The target is a HigA family addiction module antidote protein from Hyphomicrobiales, or possibly one domain of it: MRHKIPPTHPGEVLKEDFLGPMDMSANKLASHIGVPTNRITAIIRGERGVTAETALLFARAFGMSSDFWMGLQNSYDIETARDESEARISAVRKLPALNKKKAA

The starting binder is a nanobody: QVKLQQSGGGLVQPGGSLRLSCAASESVRRILSTGWYRQAPGNQRELVATIIMEVLIFYADSVKGRFTISRDNAKNTVYLQMNNLEPGDTAVYYCNLRALGPGFRRVEYWGQGTQVTVSS

The predicted pose of the binder on its target:
Amino acid sequence: MRHKIPPTHPGEVLKEDFLGPMDMSANKLASHIGVPTNRITAIIRGERGVTAETALLFARAFGMSSDFWMGLQNSYDIETARDESEARISAVRKLPALNKKKAA
Amino acid sequence: QVKLQQSGGGLVQPGGSLRLSCAASESVRRILSTGWYRQAPGNQRELVATIIMEVLIFYADSVKGRFTISRDNAKNTVYLQMNNLEPGDTAVYYCNLRALGPGFRRVEYWGQGTQVTVSS
Repeated sequence: MRHKIPPTHPGEVLKEDFLGPMDMSANKLASHIGVPTNRITAIIRGERGVTAETALLFARAFGMSSDFWMGLQNSYDIETARDESEARISAVRKLPALNKKKAA
Repeated sequence: QVKLQQSGGGLVQPGGSLRLSCAASESVRRILSTGWYRQAPGNQRELVATIIMEVLIFYADSVKGRFTISRDNAKNTVYLQMNNLEPGDTAVYYCNLRALGPGFRRVEYWGQGTQVTVSS
């Protein structure tokens, strides 16, 4: 089932729900966690996903679980794939159950 | 549909106190943040205070030490305690709630706004 609203990229959450309220630039975050600024800006623009390493760095910086960031990325990837490959996915049938009669 | 209902506000003298309330019409799962913004005439809406992921509390520099944000999860309500009010705090105050809805899709809700006027 396709959604009318596109999946939310983790970069949108980073920008709108963390950096914006904190009045923090991408450059400042990147410098703080020791990565090139373009890694952060690419994530914000939705051009780069959040990798496990990046999730751990964000978790340390913001004082929260890396599972939050990996969960966002996982949901984005699943929903994007669902939207892009609906027909192919729907064509896959459930594996048939295998029933074996007991020999008398 | 989640609705945010604000209460509190009004006219107060400098040095006075007010407490703003913002109640959500139902419990909201996966809250990203809840907080308060304000907008004075001729200005852009600005963040006042926010609770991010129930872990990070951020205050605008202009209100630090005077305002306190808090949340009562049982009542689905966020509060802003405003002490030692100054004329520069005069604005319409809006509560905001951001969450991940179905499919982890970002949703945002705003309250209707509450006027706070600080005047001698």

Residues are numbered sequentially along each chain, not by an antibody scheme. All structures and effects on binding are computed rather than measured.

The site is largely helical. The target offers nonpolar side chains at Phe18, Pro21, Met22, Phe62, Met64, Phe68 and Leu72, acidic ones at Glu12, Glu16, Asp17 and Glu79, and a loop that includes Ile5 through Thr8. The binder's CDR2 lies against the nonpolar surface, and its CDR1 touches target Asp17 and Phe68. Its CDR3 meets the acids, the loop, and the helix bearing Leu72 and Ser75. Each variant is made from the best design so far, called the parent.

Changing binder valine 55 to isoleucine, alanine 99 to asparagine and phenylalanine 104 to leucine is expected to improve binding. Phe104 rests against target Ser75, whereas Leu104 also reaches Leu72, so a branched aliphatic side chain may fit this helix better than a flat ring. Positions 55 and 99 make no persistent contact before or after. Leu104 offers the most visible explanation, though its effect is not isolated. All three substitutions are carried forward.

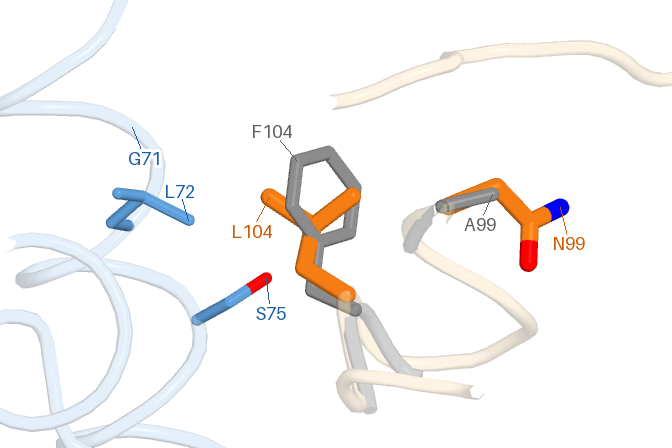
Phenylalanine 104 to leucine and alanine 99 to asparagine, with old side chains gray, new ones orange, and target Gly71, Leu72 and Ser75 blue. In every panel, a dashed line is a polar contact in that particular model; a bond that most other predictions lack is treated as absent in the text.

Changing serine 33 to glutamine, leucine 100 to aspartate and arginine 105 to threonine may, by prediction, render the binder far less potent than the parent. In the parent, Ser33 grazes target Asp17 and Leu100 lies against Leu72. Binder Arg105 hydrogen-bonds to the target's Ile5 backbone, lies along Ile5 and Pro7, and forms a salt bridge with Glu79. The variant cannot be placed reliably, but putting a charge beside a leucine and removing an ion pair are both plausible costs.

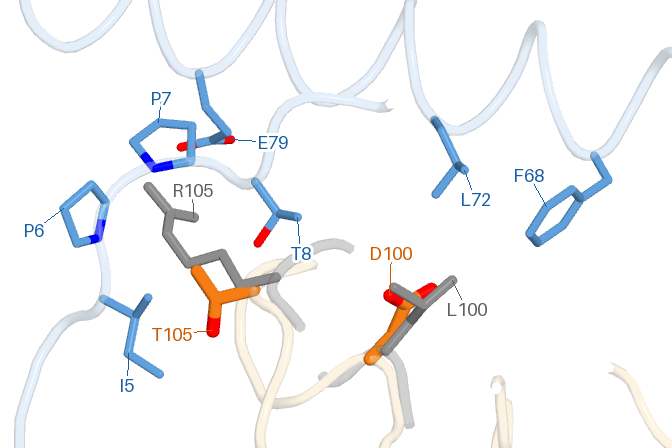
Arginine 105 to threonine and leucine 100 to aspartate, with target Ile5, Pro7, Leu72 and Glu79.

In the variant with leucine 100 to tryptophan and arginine 105 to tyrosine, predicted affinity falls far below the parent's. No dependable binding geometry emerges. Tryptophan remains nonpolar but may be too bulky beside target Leu72, and tyrosine has no positive charge to offer target Glu79.

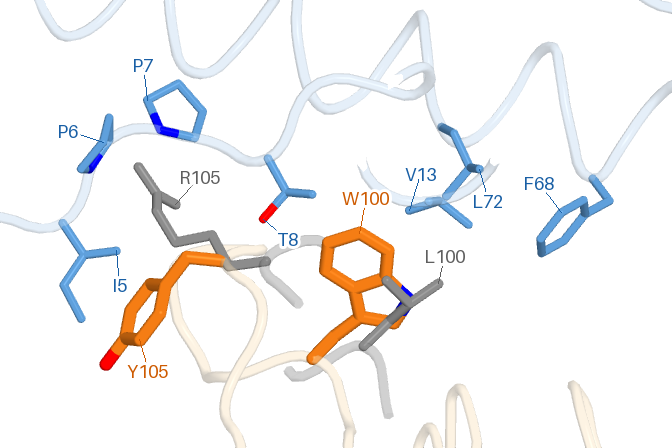
Arginine 105 to tyrosine and leucine 100 to tryptophan, with target Ile5, Pro7, Phe68 and Leu72.

Changing leucine 104 to glutamate and arginine 106 to lysine produces much looser modelled binding than the parent shows. Glu104 keeps target Ser75 but gives up Leu72. Like the arginine, Lys106 hydrogen-bonds through its backbone to target Thr8 and pairs with Glu12 and Asp17. It even adds a salt bridge to Glu16, but no longer packs against Glu16 or Asp17. Binder Arg98 also loses its hydrogen bond to the target's Glu16 backbone. Charge pairing apparently does not compensate for the poorer fit.

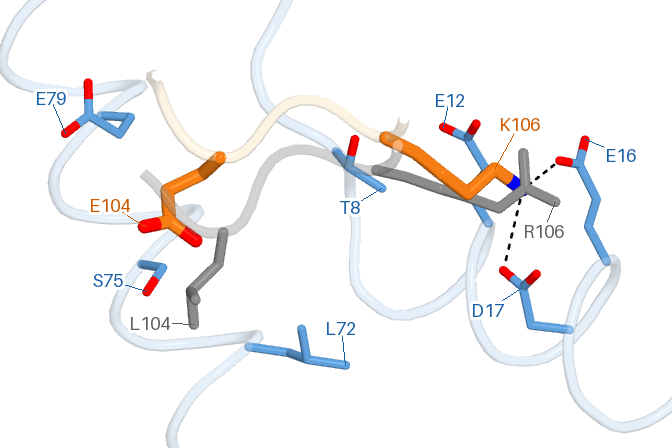
Arginine 106 to lysine and leucine 104 to glutamate, with target Glu12, Glu16, Asp17, Leu72 and Ser75.

Predicted binding by the variant with leucine 32 to tyrosine, leucine 56 to phenylalanine and arginine 98 to tyrosine trails far behind the parent's. The parent's Leu32 contacts target Val13, Asp17 and Phe68, while its Leu56 only brushes Phe62. Its Arg98 forms a salt bridge with target Asp17. The variant's placement is uncertain, so crowding by the new rings and loss of that bridge remain only possible causes.

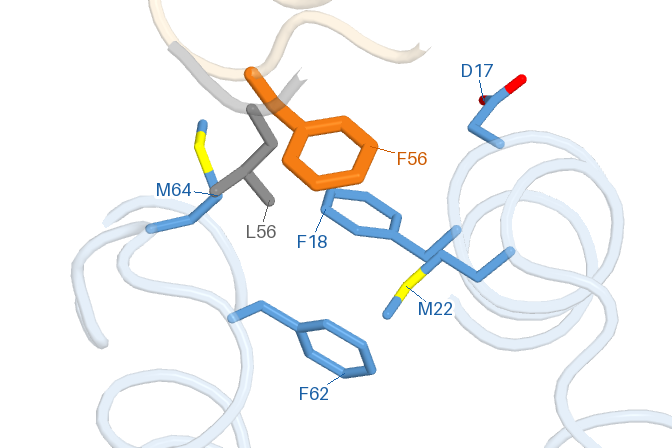
Leucine 56 to phenylalanine, with target Phe18, Met22, Phe62 and Met64.

Changing threonine 50 to histidine, methionine 53 to glutamate and arginine 106 to tyrosine is expected to weaken binding greatly. Contacts do appear: binder His50, Tyr106 and Ser33 all hydrogen-bond to target Asp17, the histidine to its backbone. However, Tyr106 forfeits the salt bridges to target Glu12 and Asp17, while Glu53 loses Phe18 and sets a carboxylate against nonpolar Met64 and Phe68. Binder Leu32, Arg98 and Leu100 also lose contacts. The new hydrogen bonds seem a poor exchange for ion pairs and hydrophobic packing.

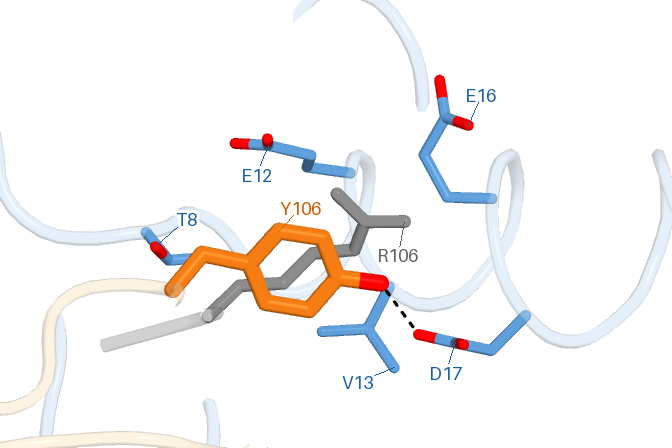
Arginine 106 to tyrosine, with target Thr8, Glu12, Glu16 and Asp17.

Changing leucine 32 to proline and arginine 105 to lysine is predicted to render the binder much less potent than the parent. The modelled complex is too uncertain to assign contacts. Proline restricts the backbone and could distort CDR1 near target Phe68. Lysine keeps the charge but lacks arginine's flat guanidinium group, which may help in engaging target Ile5 and Glu79 together.

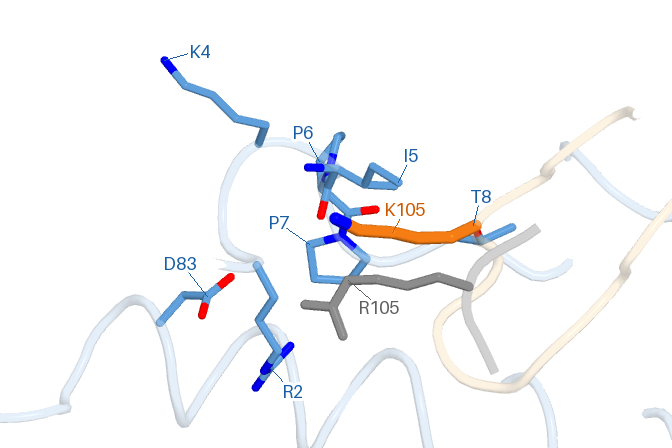
Arginine 105 to lysine, with the variant laid onto the parent's pose beside target Ile5, Pro6, Pro7 and Thr8.

With isoleucine 52 to methionine, leucine 100 to valine and leucine 104 to valine, computed affinity decreases sharply relative to the parent. Met52 adds target Met22 to its contact with Phe18, and Val104 gains a hydrogen bond between its backbone and that of target Thr8. Yet Val100 scarcely reaches target Leu72, and Val104 leaves it altogether. Binder Arg105, though unchanged, loses its hydrogen bond to Ile5 and its packing against Pro7 and Glu79. Shortening the leucines may alter how CDR3 sits.

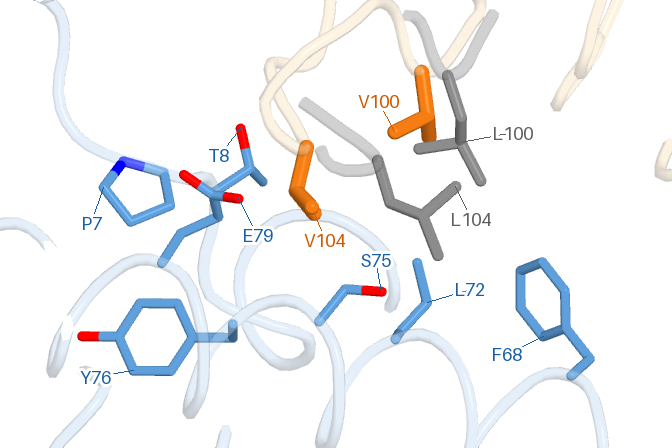
Leucines 104 and 100 to valine, with target Thr8, Leu72 and Ser75.

Changing serine 33 to asparagine, arginine 105 to tryptophan and arginine 106 to asparagine produces far looser predicted binding than the parent's. No trustworthy pose is found. The parent's adjacent arginines pair with target Glu79, Glu12 and Asp17, and neutralizing both probably matters more than altering the marginal contact of binder Ser33.

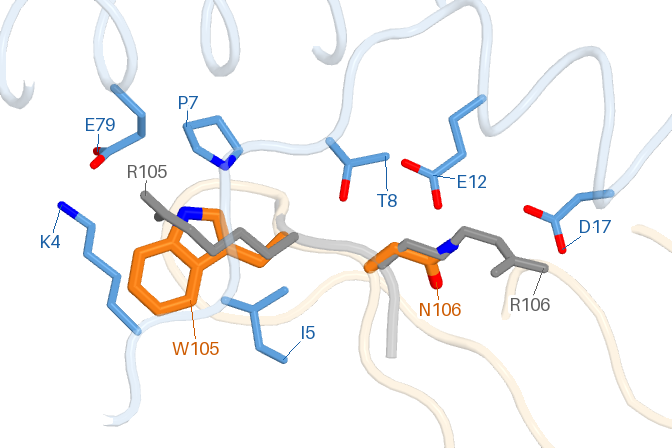
Arginine 105 to tryptophan and arginine 106 to asparagine, with target Ile5, Glu12, Asp17 and Glu79.

Modelled binding by the variant with leucine 32 to isoleucine, isoleucine 52 to serine and arginine 105 to lysine falls far short of the parent's. Its position on the target is unresolved. Small, polar serine would cover target Phe18 poorly, and the other substitutions, though conservative, change the shapes presented to target Phe68 and Glu79. Any of the three could contribute.

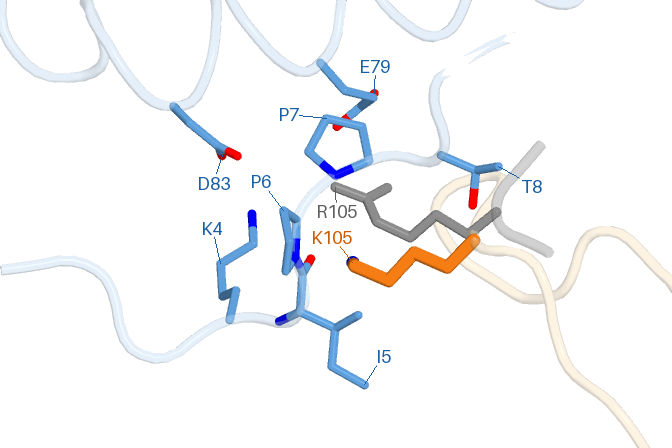
Arginine 105 to lysine, with target Ile5, Pro7, Glu79 and Asp83.

Changing phenylalanine 58 to leucine and valine 107 to leucine is expected to improve binding. Leu58 preserves the packing against target Pro21 and Met22, so the ring appears dispensable. Val107 has no lasting contact, but the longer Leu107 reaches target Ile5. Elsewhere, binder Leu56 gains target Met22, while binder Leu32 loses Val13. Better nonpolar coverage may explain the gain, although neither substitution is tested alone. Both are kept, and this variant becomes the parent.

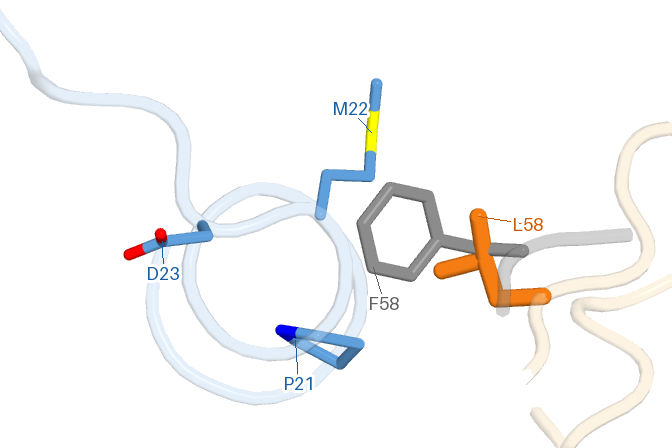
Phenylalanine 58 to leucine, with target Pro21, Met22 and Asp23.

Changing leucine 58 to methionine and arginine 105 to tyrosine may leave the binder, as modelled, far less potent than this parent. Met58 holds target Met22 but loses Pro21. Tyr105 lies against target Ile5, Pro6, Pro7 and Glu79, yet makes neither the hydrogen bond nor the salt bridge of arginine. Broad packing seems insufficient here, though Met58 may share the cost.

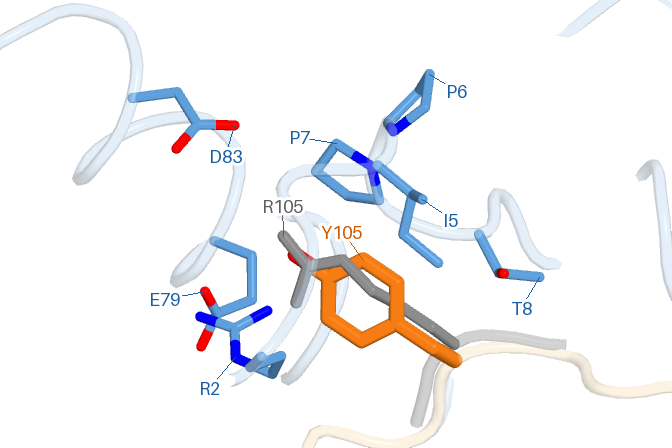
Arginine 105 to tyrosine, with target Ile5, Pro6, Pro7 and Glu79.

In the variant with leucine 56 to tyrosine and arginine 106 to tyrosine, predicted affinity is greatly decreased relative to the parent. The new contacts cannot be established. In the parent, Leu56 touches target Met22, and Arg106 lies along Thr8, Glu12 and Glu16 while pairing with Asp17. A neutral ring presumably suits that acidic patch poorly.

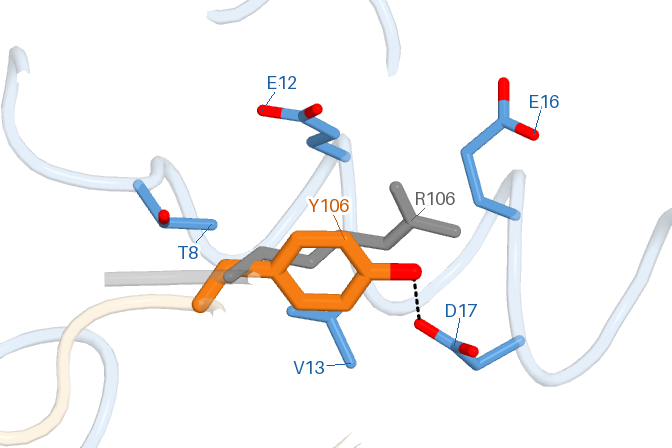
Arginine 106 to tyrosine, with target Thr8, Glu12, Val13, Glu16 and Asp17.

Compared with the parent, changing arginine 98 to tyrosine and arginine 106 to lysine produces much looser computed binding. The variant has no well-defined pose. Both arginines form salt bridges with target Asp17, so the pair may disturb a shared anchor. Each substitution also occurs in an earlier variant predicted to bind far more weakly, but neither occurs alone.

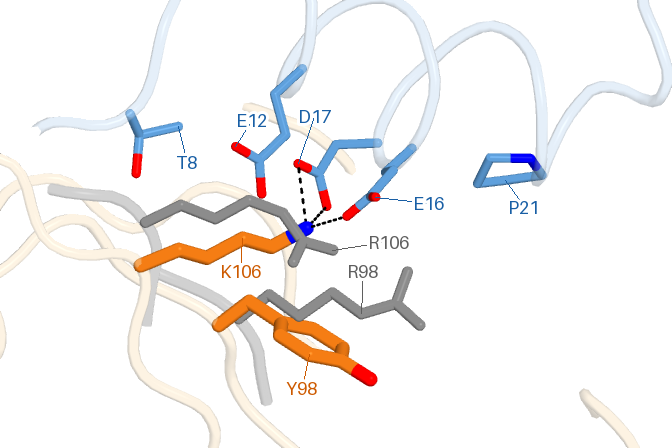
Arginine 106 to lysine and arginine 98 to tyrosine, with target Glu12, Glu16 and Asp17.

Predicted binding by the variant with isoleucine 55 to methionine, glycine 103 to methionine and arginine 105 to leucine lags far behind the parent's. In this parent, Ile55 packs against target Phe18 and Phe62; Met55 meets Met64 instead, and binder Leu56 loses Met22. Met103 packs against target Glu79, which glycine only skims, but Leu105 retains just the packing on target Ile5. A nonpolar contact with Glu79 is unlikely to replace the lost salt bridge.

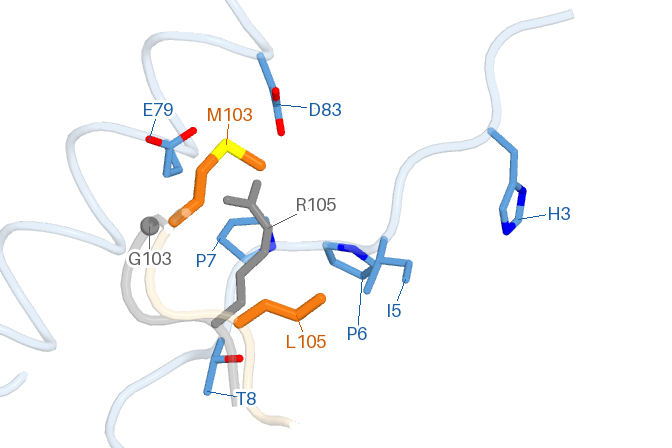
Arginine 105 to leucine and glycine 103 to methionine, with target Ile5, Pro7 and Glu79.

Changing arginine 98 to leucine and arginine 105 to phenylalanine is expected to weaken binding severely. No reliable arrangement is obtained. Neither new side chain can form a salt bridge or donate a hydrogen bond, so the arginines' links to target Asp17 and Glu79, and to the backbone at Glu16 and Ile5, are presumably lost.

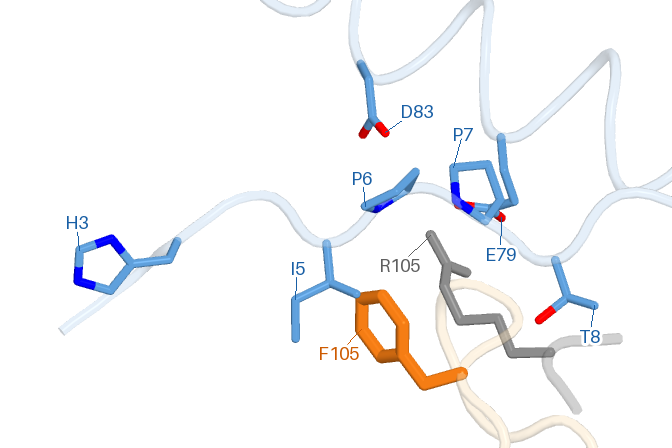
Arginine 105 to phenylalanine, with target Ile5, Pro7 and Glu79.

The best design therefore combines valine 55 to isoleucine, phenylalanine 58 to leucine, alanine 99 to asparagine, phenylalanine 104 to leucine and valine 107 to leucine. It is predicted to bind far better than the starting nanobody, and its interface is modelled with confidence.

Its sequence is: QVKLQQSGGGLVQPGGSLRLSCAASESVRRILSTGWYRQAPGNQRELVATIIMEILILYADSVKGRFTISRDNAKNTVYLQMNNLEPGDTAVYYCNLRNLGPGLRRLEYWGQGTQVTVSS

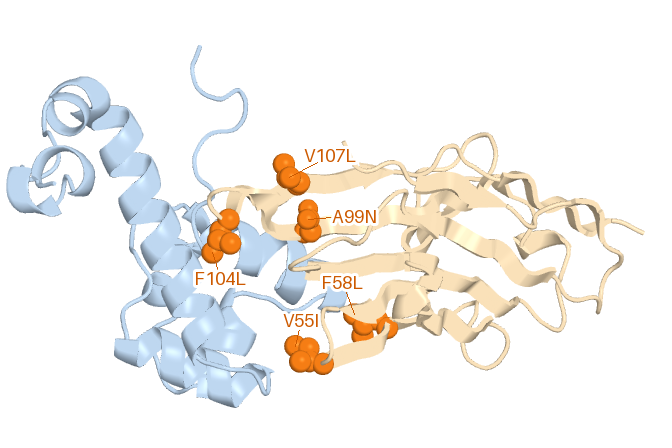
The whole final complex, with the target pale blue, the binder pale orange, and side chains that differ from the start as orange spheres.

Against this target, the predictions favor arginine at binder positions 98, 105 and 106. Arg98 and Arg106 engage the acidic helix around target Asp17, while Arg105 links the target's Ile5 backbone to Glu79. Every variant replacing one of them fares much worse, even with lysine, although each also carries other substitutions.

Around these charges, the predictions favor medium-sized nonpolar side chains. Binder Leu100 and Leu104 cover target Leu72, Leu107 reaches Ile5, and Leu32 and Met53 meet Phe68. Binder Ile52, Ile55, Leu56 and Leu58 spread over target Phe18, Pro21, Met22 and Phe62. Binder Asn99 is retained, but the contacts suggest no role for it. The disfavored combinations put acidic residues against the nonpolar surface, shorten the leucines facing target Leu72, or trade arginine's charge and hydrogen bonds for bulk.